# Redesigning a nanobody against DNA N-6-adenine-methyltransferase

Target, DNA N-6-adenine-methyltransferase: MNTDLMFSSKTDLWYTPIDFYEGLNSEFNFTLDPCSTHKNAKCAKHFTEDDNGLLQNWGGEVVFCNPPYGRVLKEWVKKASDEAKKPNTTVVMLIPARTDTTYFHDYIYNKAKEVRFIRGRLKFGGSKNAAPFPSMVVVF

Starting nanobody, numbered sequentially like the target: EVQLVESGGGLVQAGGSLRLFCAASGFTVSDYWMAWLRQAPGKRREWVALIDVDGRTEYADSVKDRFTISRDNAKNTVSLQMNSLKPEDTAIYFCARKYKAGRDLWGQGTQVTVSS

Computed backbone of the complex, before any changes:
């Protein structure tokens, strides 16, 4: 018997390296993860796909944002930029380092507080080879 | 409900060709980065091919010029054309939606066996 649960969308092996997150967290002391699952959340305060973090208020938080990569990525970058303008709000994003994109030029280049290009490529847990893309950390 | 279902695997002789298919439901494949990964017996999983939202493709060195990833937006599918197959290509092949760093969606996989 083959059920829909056996073909579930859940994945467990291509995950953010925990030591990478913990390094950033030791620096920033994150309080909000706006695009996670309940099981995959890095912070006690978090929003899931059902919550839709784009519609939520991030003001007053120190945010770790590891957003979806698809067509909505630029909306998440815009949201991060906008929310970081609120009092006592910091947004730290982990996203692909694609400097030829509109989201980079519209919201990051000469606009973010800091851009950290990760040397090499992140090697996600369980993978034999490094990711096909470089990463950057953007602080707004 | 979001699902990925791989098909098209099987047994093929070295030098042969095979085409894998990935049917997506619950989301539109053209809105996401989509990838093929594989896992050989006793080995760690590796990415094989990627197609982004703009149609740009990337391949692992081991399959470059032999494999082609493509997307059919009308059928909401992603496919992997595999030519000049070698025994080292034997693996379970997984289709994946790249959601964000460290969190992917993938299916159950389809077995490809290349005999010498």
């Amino acid at each position: 018997m083959n059920t829909d649960l056996m073909f579930s969308s859940k994945t467990d092996l291509w995950y953010t390296p925990i030591d990478f997150y913990e390094g950033l967290n030791s620096e920033f002391n994150f309080t909000l993860d706006p695009c996670s699952t309940h099981k995959n959340a890095k912070c006690a305060k978090h929003f899931t796909e059902d919550d839709n973090g784009l519609l939520q208020n991030w003001g007053g938080e120190v945010v770790f944002c590891n957003p979806p990569y698809g067509r909505v990525l630029k909306e998440w970058v815009k949201k991060a930029s906008d929310e970081a303008k609120k009092p006592n709000t910091t947004v730290v994003m982990l996203i692909p380092a694609r400097t030829d994109t509109t989201y980079f030029h519209d919201y990051i280049y000469n606009k973010a507080k800091e851009v950290r290009f990760i040397r090499g490529r992140l090697k996600f847990g369980g993978s034999k080879n490094a990711a096909p893309f470089p990463s950057m950390v953007v602080v707004f | 409900e979001v699902q990925l279902v791989e098909s098209g695997g099987g047994l093929v002789q070295a030098g042969g060709s095979l085409r894998l298919f990935c049917a997506a439901s619950g989301f539109t494949v053209s809105d996401y980065w989509m990838a093929w990964l594989r896992q050989a017996p006793g080995k760690r999983r590796e990415w094989v091919a990627l197609i982004d939202v703009d149609g740009r493709t990337e391949y692992a060195d081991s399959v470059k010029d032999r494999f082609t990833i493509s997307r059919d937006n009308a059928k909401n599918t992603v496919s992997l054309q595999m030519n000049s197959l070698k025994p080292e290509d034997t693996a379970i092949y997984f289709c994946a939606r790249k959601y964000k760093a460290g969190r992917d969606l993938w299916g159950q996989g389809t077995q490809v066996t290349v005999s010498s």

All structures and binding outcomes here were predicted from modeled complexes, not measured.

## Round 1

The changes W33→M in CDR1 and K98→I and D104→I in CDR3 raised predicted affinity, producing a new incumbent. M33 kept tryptophan's contacts with target P96 and F133 but not Y69 or R98. Where K98 had grazed target Y69 and F133, I98 packed against them and P132, plausibly suiting these nonpolar rings better. Position 104 stayed peripheral, and the pose shifted.

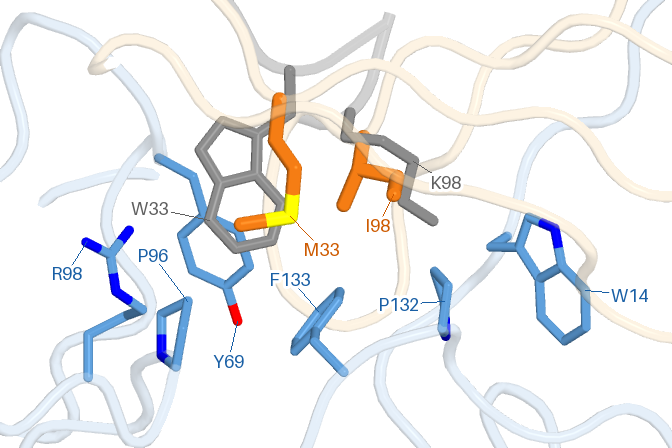
W33→M and K98→I near target Y69, P96 and F133, with old side chains gray, new ones orange and target residues blue. Each close-up shows one of several predicted models, with close polar atoms joined by dashes; the discussion ignores those that don't recur across predictions.

## Round 2

D52→Y in CDR2, with Y99→W and I104→T in CDR3, gave a poorer predicted binder than the incumbent. Y52 replaced a salt bridge to target R98 with packing, W99 reproduced tyrosine's contacts with target P68 and Y69, and T104 made little contact. The pose moved and binder I98 left target Y69, but no single change could be blamed.

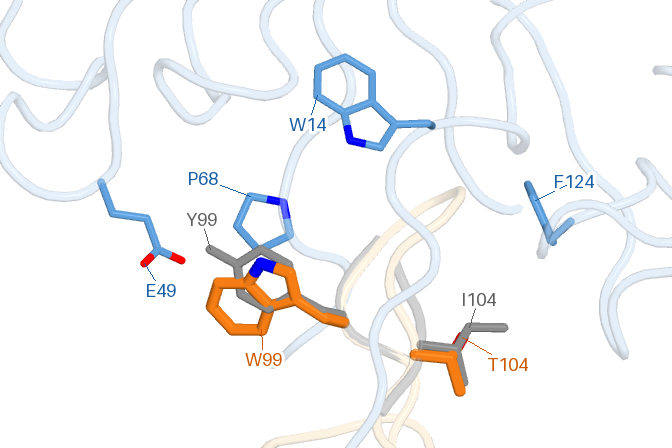
Y99→W and I104→T near target E49, P68 and F124.

## Round 3

Predicted affinity fell sharply with K100→V and G102→S in CDR3. No reliable complex emerged. K100 had hydrogen-bonded to the backbone of target C35 and N66, which valine's side chain cannot do, although serine might also have disturbed the loop.

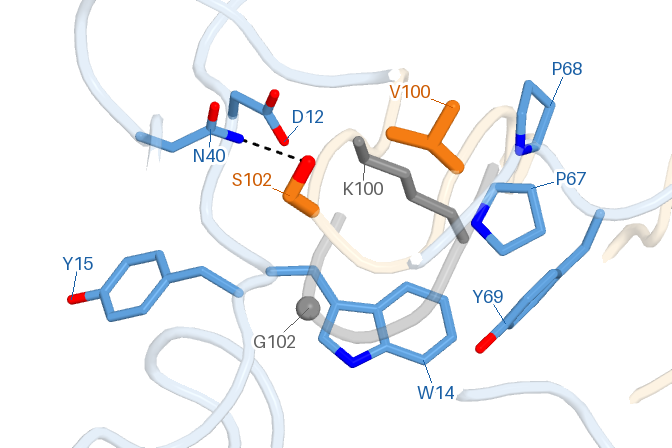
K100→V and G102→S near target Y15, P67 and Y69.

## Round 4

The reversion I98→K was predicted to impair binding severely. The nanobody no longer docked convincingly, suggesting that a charge was poorly suited to the patch of target Y69, P132 and F133. The starting design had accommodated lysine, so the penalty apparently depended on the other round 1 changes.

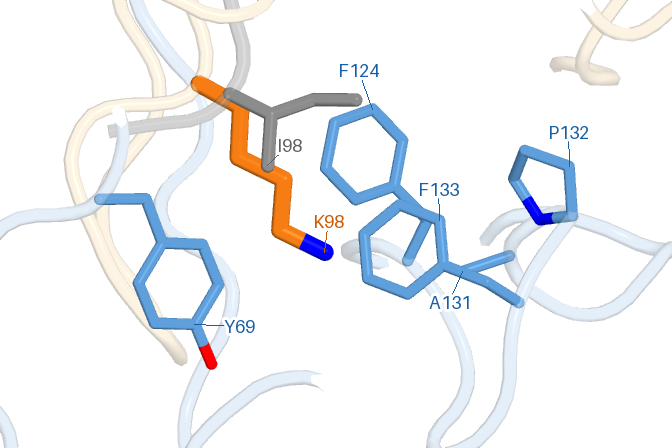
I98→K near target Y69, P132 and F133.

## Round 5

Combining D52→N with I98→T made a far poorer predicted binder. Again the pose was uncertain. Asparagine removed the charge that paired with target R98, while threonine offered the target's rings less nonpolar surface; either could have contributed.

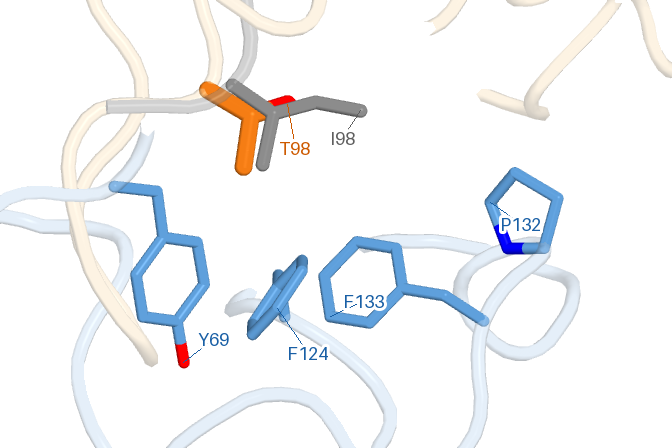
I98→T near target Y69, P132 and F133.

## Round 6

D54→Q in CDR2 was expected to reduce affinity. Aspartate had formed a salt bridge with target R98, whereas neutral glutamine found no stable partner. This lone change pointed to the value of that charge pair.

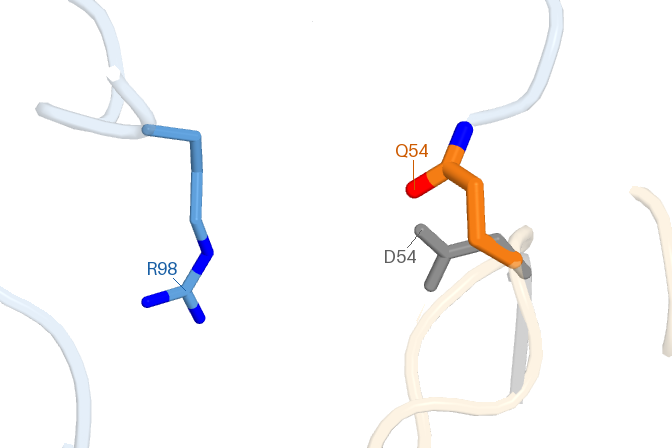
D54→Q beside target R98.

## Round 7

With K100→N, predicted affinity rose, and the variant became the incumbent. Asparagine kept the hydrogen bond to the backbone of target N66 and the packing against N66 and Y69, while giving up C35 and P67. A short, neutral polar group may be cheaper to bury here than lysine. Framework W47 gained contact with target N129 and A131, although binder I98 lost its packing.

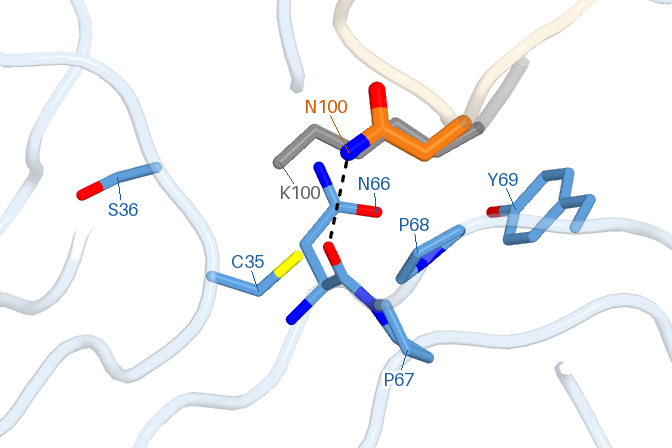
K100→N near target C35, N66 and Y69.

## Round 8

D52→Y and V53→A in CDR2 were predicted to improve binding, and both were carried forward. Tyrosine lay against target R98, as aromatic rings often do with arginine, while D54 still supplied a negative charge. A53 preserved contact with target G70. Binder I98 regained target P132 and F133, and M33 regained Y69, though W47's new contacts disappeared. Since D52→Y also featured in round 2, its effect probably depended on the accompanying changes.

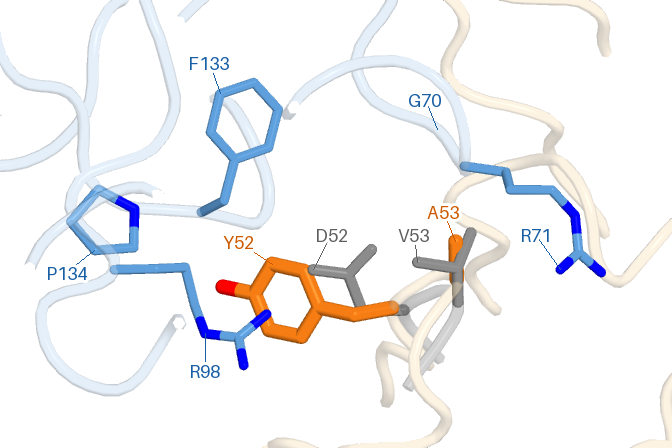
D52→Y and V53→A near target G70, R71 and R98.

## Round 9

Predicted affinity fell when CDR3 received Y99→H, G102→S and R103→E. H99 retained tyrosine's contacts, and S102 hydrogen-bonded to target Y15 and N66 in place of W14. E103 lost arginine's packing against target L13, and binder A101 left target Y69. These losses may have outweighed the new bonds.

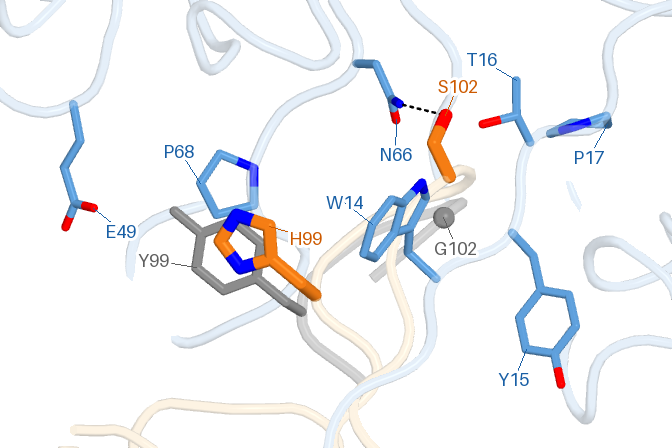
G102→S and Y99→H near target Y15, N66 and P68.

## Round 10

Y32→I in CDR1 and D54→I in CDR2 were expected to reduce affinity greatly. I32 gained packing against target Y69, but I54 could not form the salt bridge to target R98. The binder's R71 also approached the target's R71, bringing like charges together. Both electrostatic effects may have contributed.

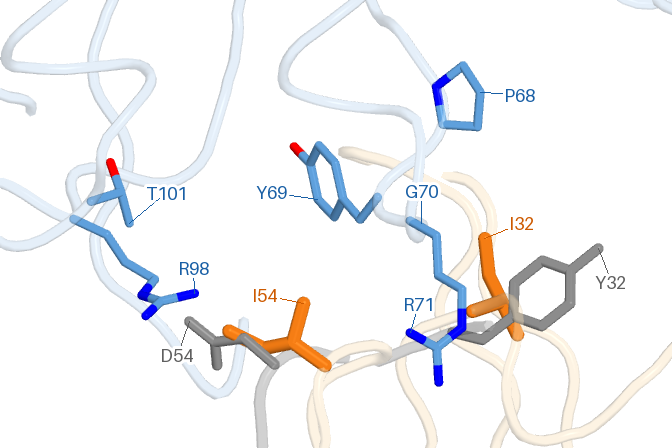
Y32→I and D54→I near target Y69, R71 and R98.

## Round 11

The variant with Y32→W in CDR1 and L50→K in CDR2 was a much poorer predicted binder. W32 added contact with target P68 and G70, while K50 exchanged leucine's packing against target F133 for a hydrogen bond to the backbone of P132. Placing a charge beside this nonpolar patch was a plausible cost, though it was not tested alone.

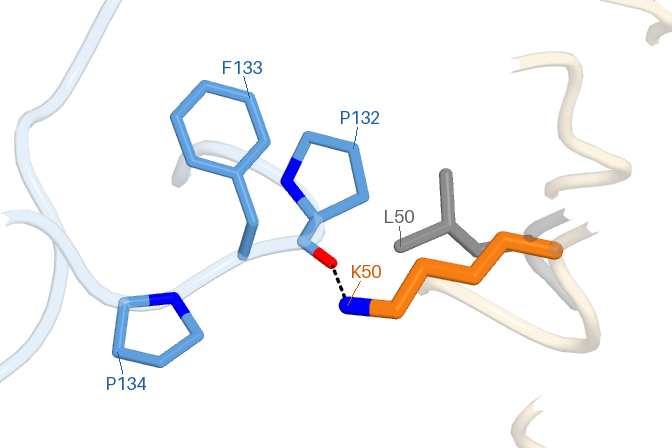
L50→K near target P132, F133 and P134.

## Round 12

D54→N and A101→S lowered predicted affinity steeply. In CDR2, N54 only brushed target R98, having lost the salt bridge. In CDR3, S101 added a hydrogen bond to target N66 but put a hydroxyl among target Y69, L94 and F124. Neutralizing position 54 had again accompanied a decline, although serine may have shared responsibility.

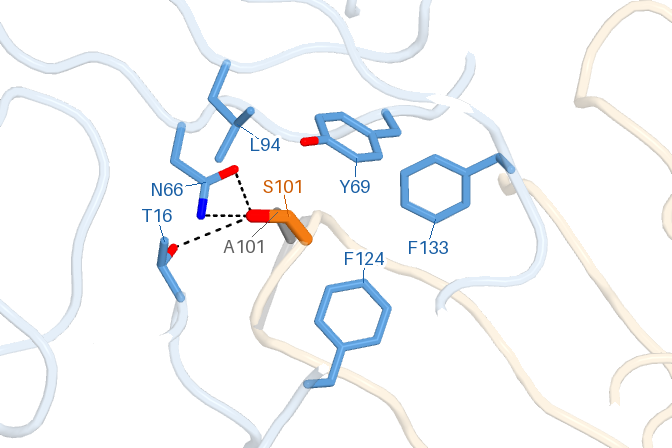
A101→S near target N66, Y69, L94 and F124.

## Round 13

N100→M and G102→Y in CDR3 were predicted to impair binding markedly. M100 touched target P67 and P68 but lost the hydrogen bond to N66. Y102 reached target P17, giving up glycine's backbone bond to W14. Neighboring A101 lost target N66 and L94, suggesting that the bulkier pair unseated the loop.

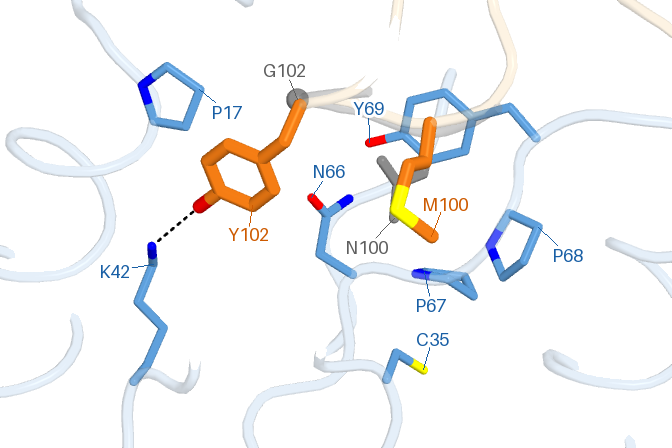
G102→Y and N100→M near target P17, N66 and P68.

## Round 14

A101→I and G102→D in CDR3 were expected to enhance affinity, and this variant replaced the incumbent. The pose shifted. I101 nestled among target P17, Y69, L122, K123, F124 and F133 and formed a backbone hydrogen bond with G125. D102 made a salt bridge with target K42 and a hydrogen bond with N66. Together, nonpolar burial and charge pairing apparently outweighed the contacts lost near the target's N-terminus.

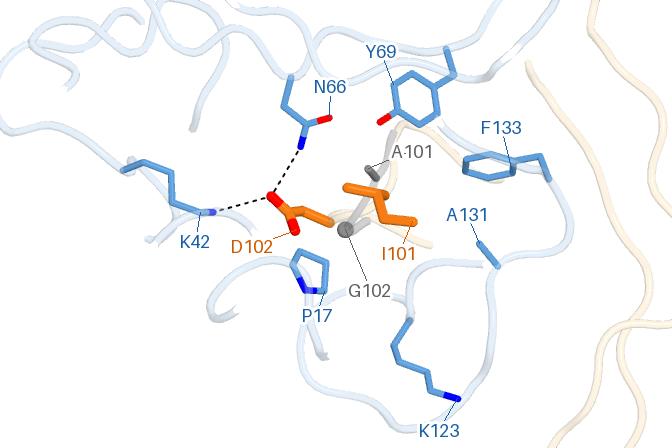
A101→I and G102→D near target P17, K42, N66 and F133.

## Round 15

Y52→F in CDR2 and R103→F in CDR3 yielded a poorer predicted binder. F52 still lay against target R98, but F103 traded a salt bridge with target E49 for packing against H38 and N40. Framework W106 also left target F124. The lost charge pair was a plausible cause, though the missing tyrosine hydroxyl could have mattered too.

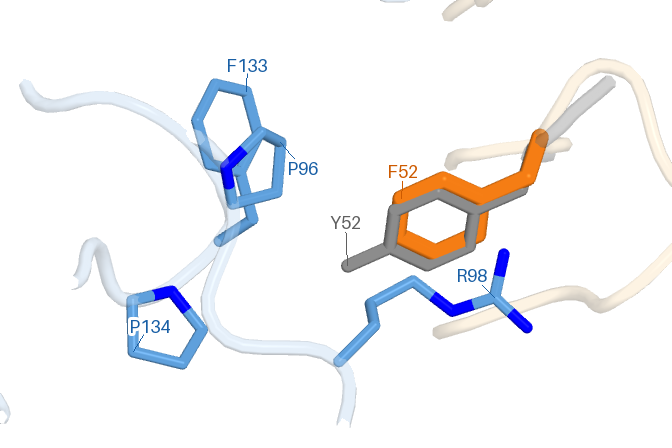
Y52→F near target P96, R98 and F133.

## Round 16

Predicted affinity dropped substantially after L50→Y and Y52→L in CDR2. Y50 kept contact with target P132 but lost F133. Although L52 still touched target R98, binder D54 lost its salt bridge to that arginine and R56 its packing against it. The altered shapes seemed to disrupt the surrounding arrangement.

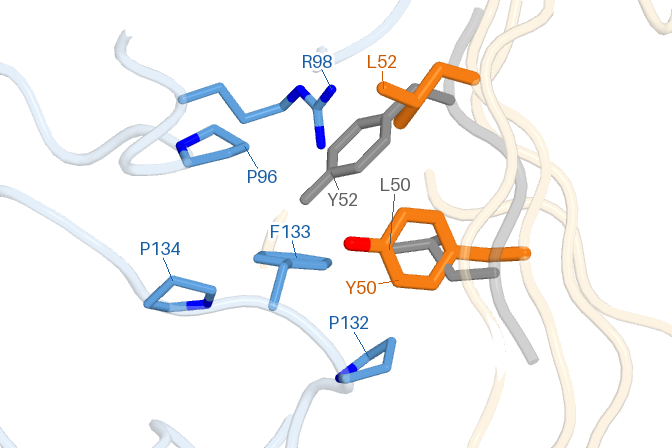
L50→Y and Y52→L near target R98, P132 and F133.

## Round 17

M33→I in CDR1 and L50→F in CDR2 were predicted to impair binding. Both kept their partners, target Y69 and F133 for I33, and P132 and F133 for F50, so their own contacts did not explain the result. Elsewhere, binder R56, I101 and W106 lost packing against target R98, F133 and F124, respectively, hinting at a less snug fit.

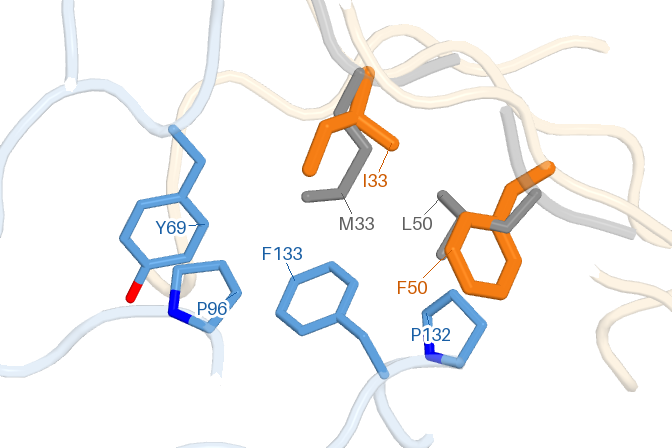
M33→I and L50→F near target Y69, P132 and F133.

## The final design

The round 14 incumbent was best overall, a far better predicted binder than the start, with a confidently modeled interface. It carried W33→M, D52→Y, V53→A, K98→I, K100→N, A101→I, G102→D and D104→I.

Final nanobody: EVQLVESGGGLVQAGGSLRLFCAASGFTVSDYMMAWLRQAPGKRREWVALIYADGRTEYADSVKDRFTISRDNAKNTVSLQMNSLKPEDTAIYFCARIYNIDRILWGQGTQVTVSS

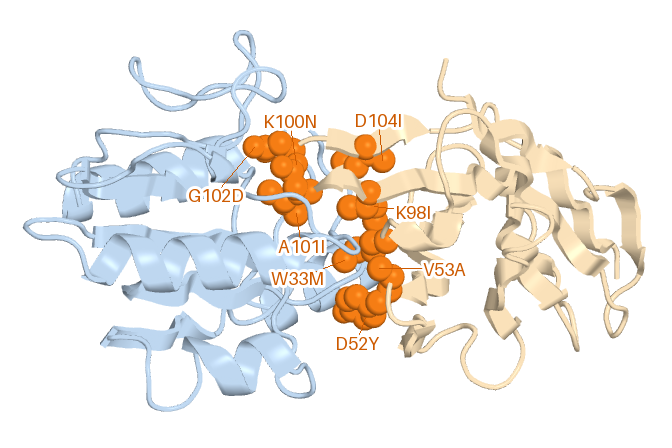
The final complex, with the target pale blue, the binder pale orange and side chains differing from the start as orange spheres.

## What the predictions favor

The predictions favored aliphatic side chains against target Y69, F124, P132 and F133, supplied by binder M33, L50, I98 and I101. At binder position 100 they preferred short, neutral asparagine, bonded to the backbone of target N66.

Around this core, they favored complementary charges: binder D54 against target R98, with Y52 alongside, D102 against target K42, and R103 against target E49. Binder D31 and R56 paired with target R71 and D100, but were never varied.

The clearest things to avoid were lysine at binder position 98 and loss of the aspartate at 54. Lysine or aromatic rings at 50, nonpolar residues at 100 and replacements for Y32 also accompanied lower predicted affinity, although only in combination with other changes.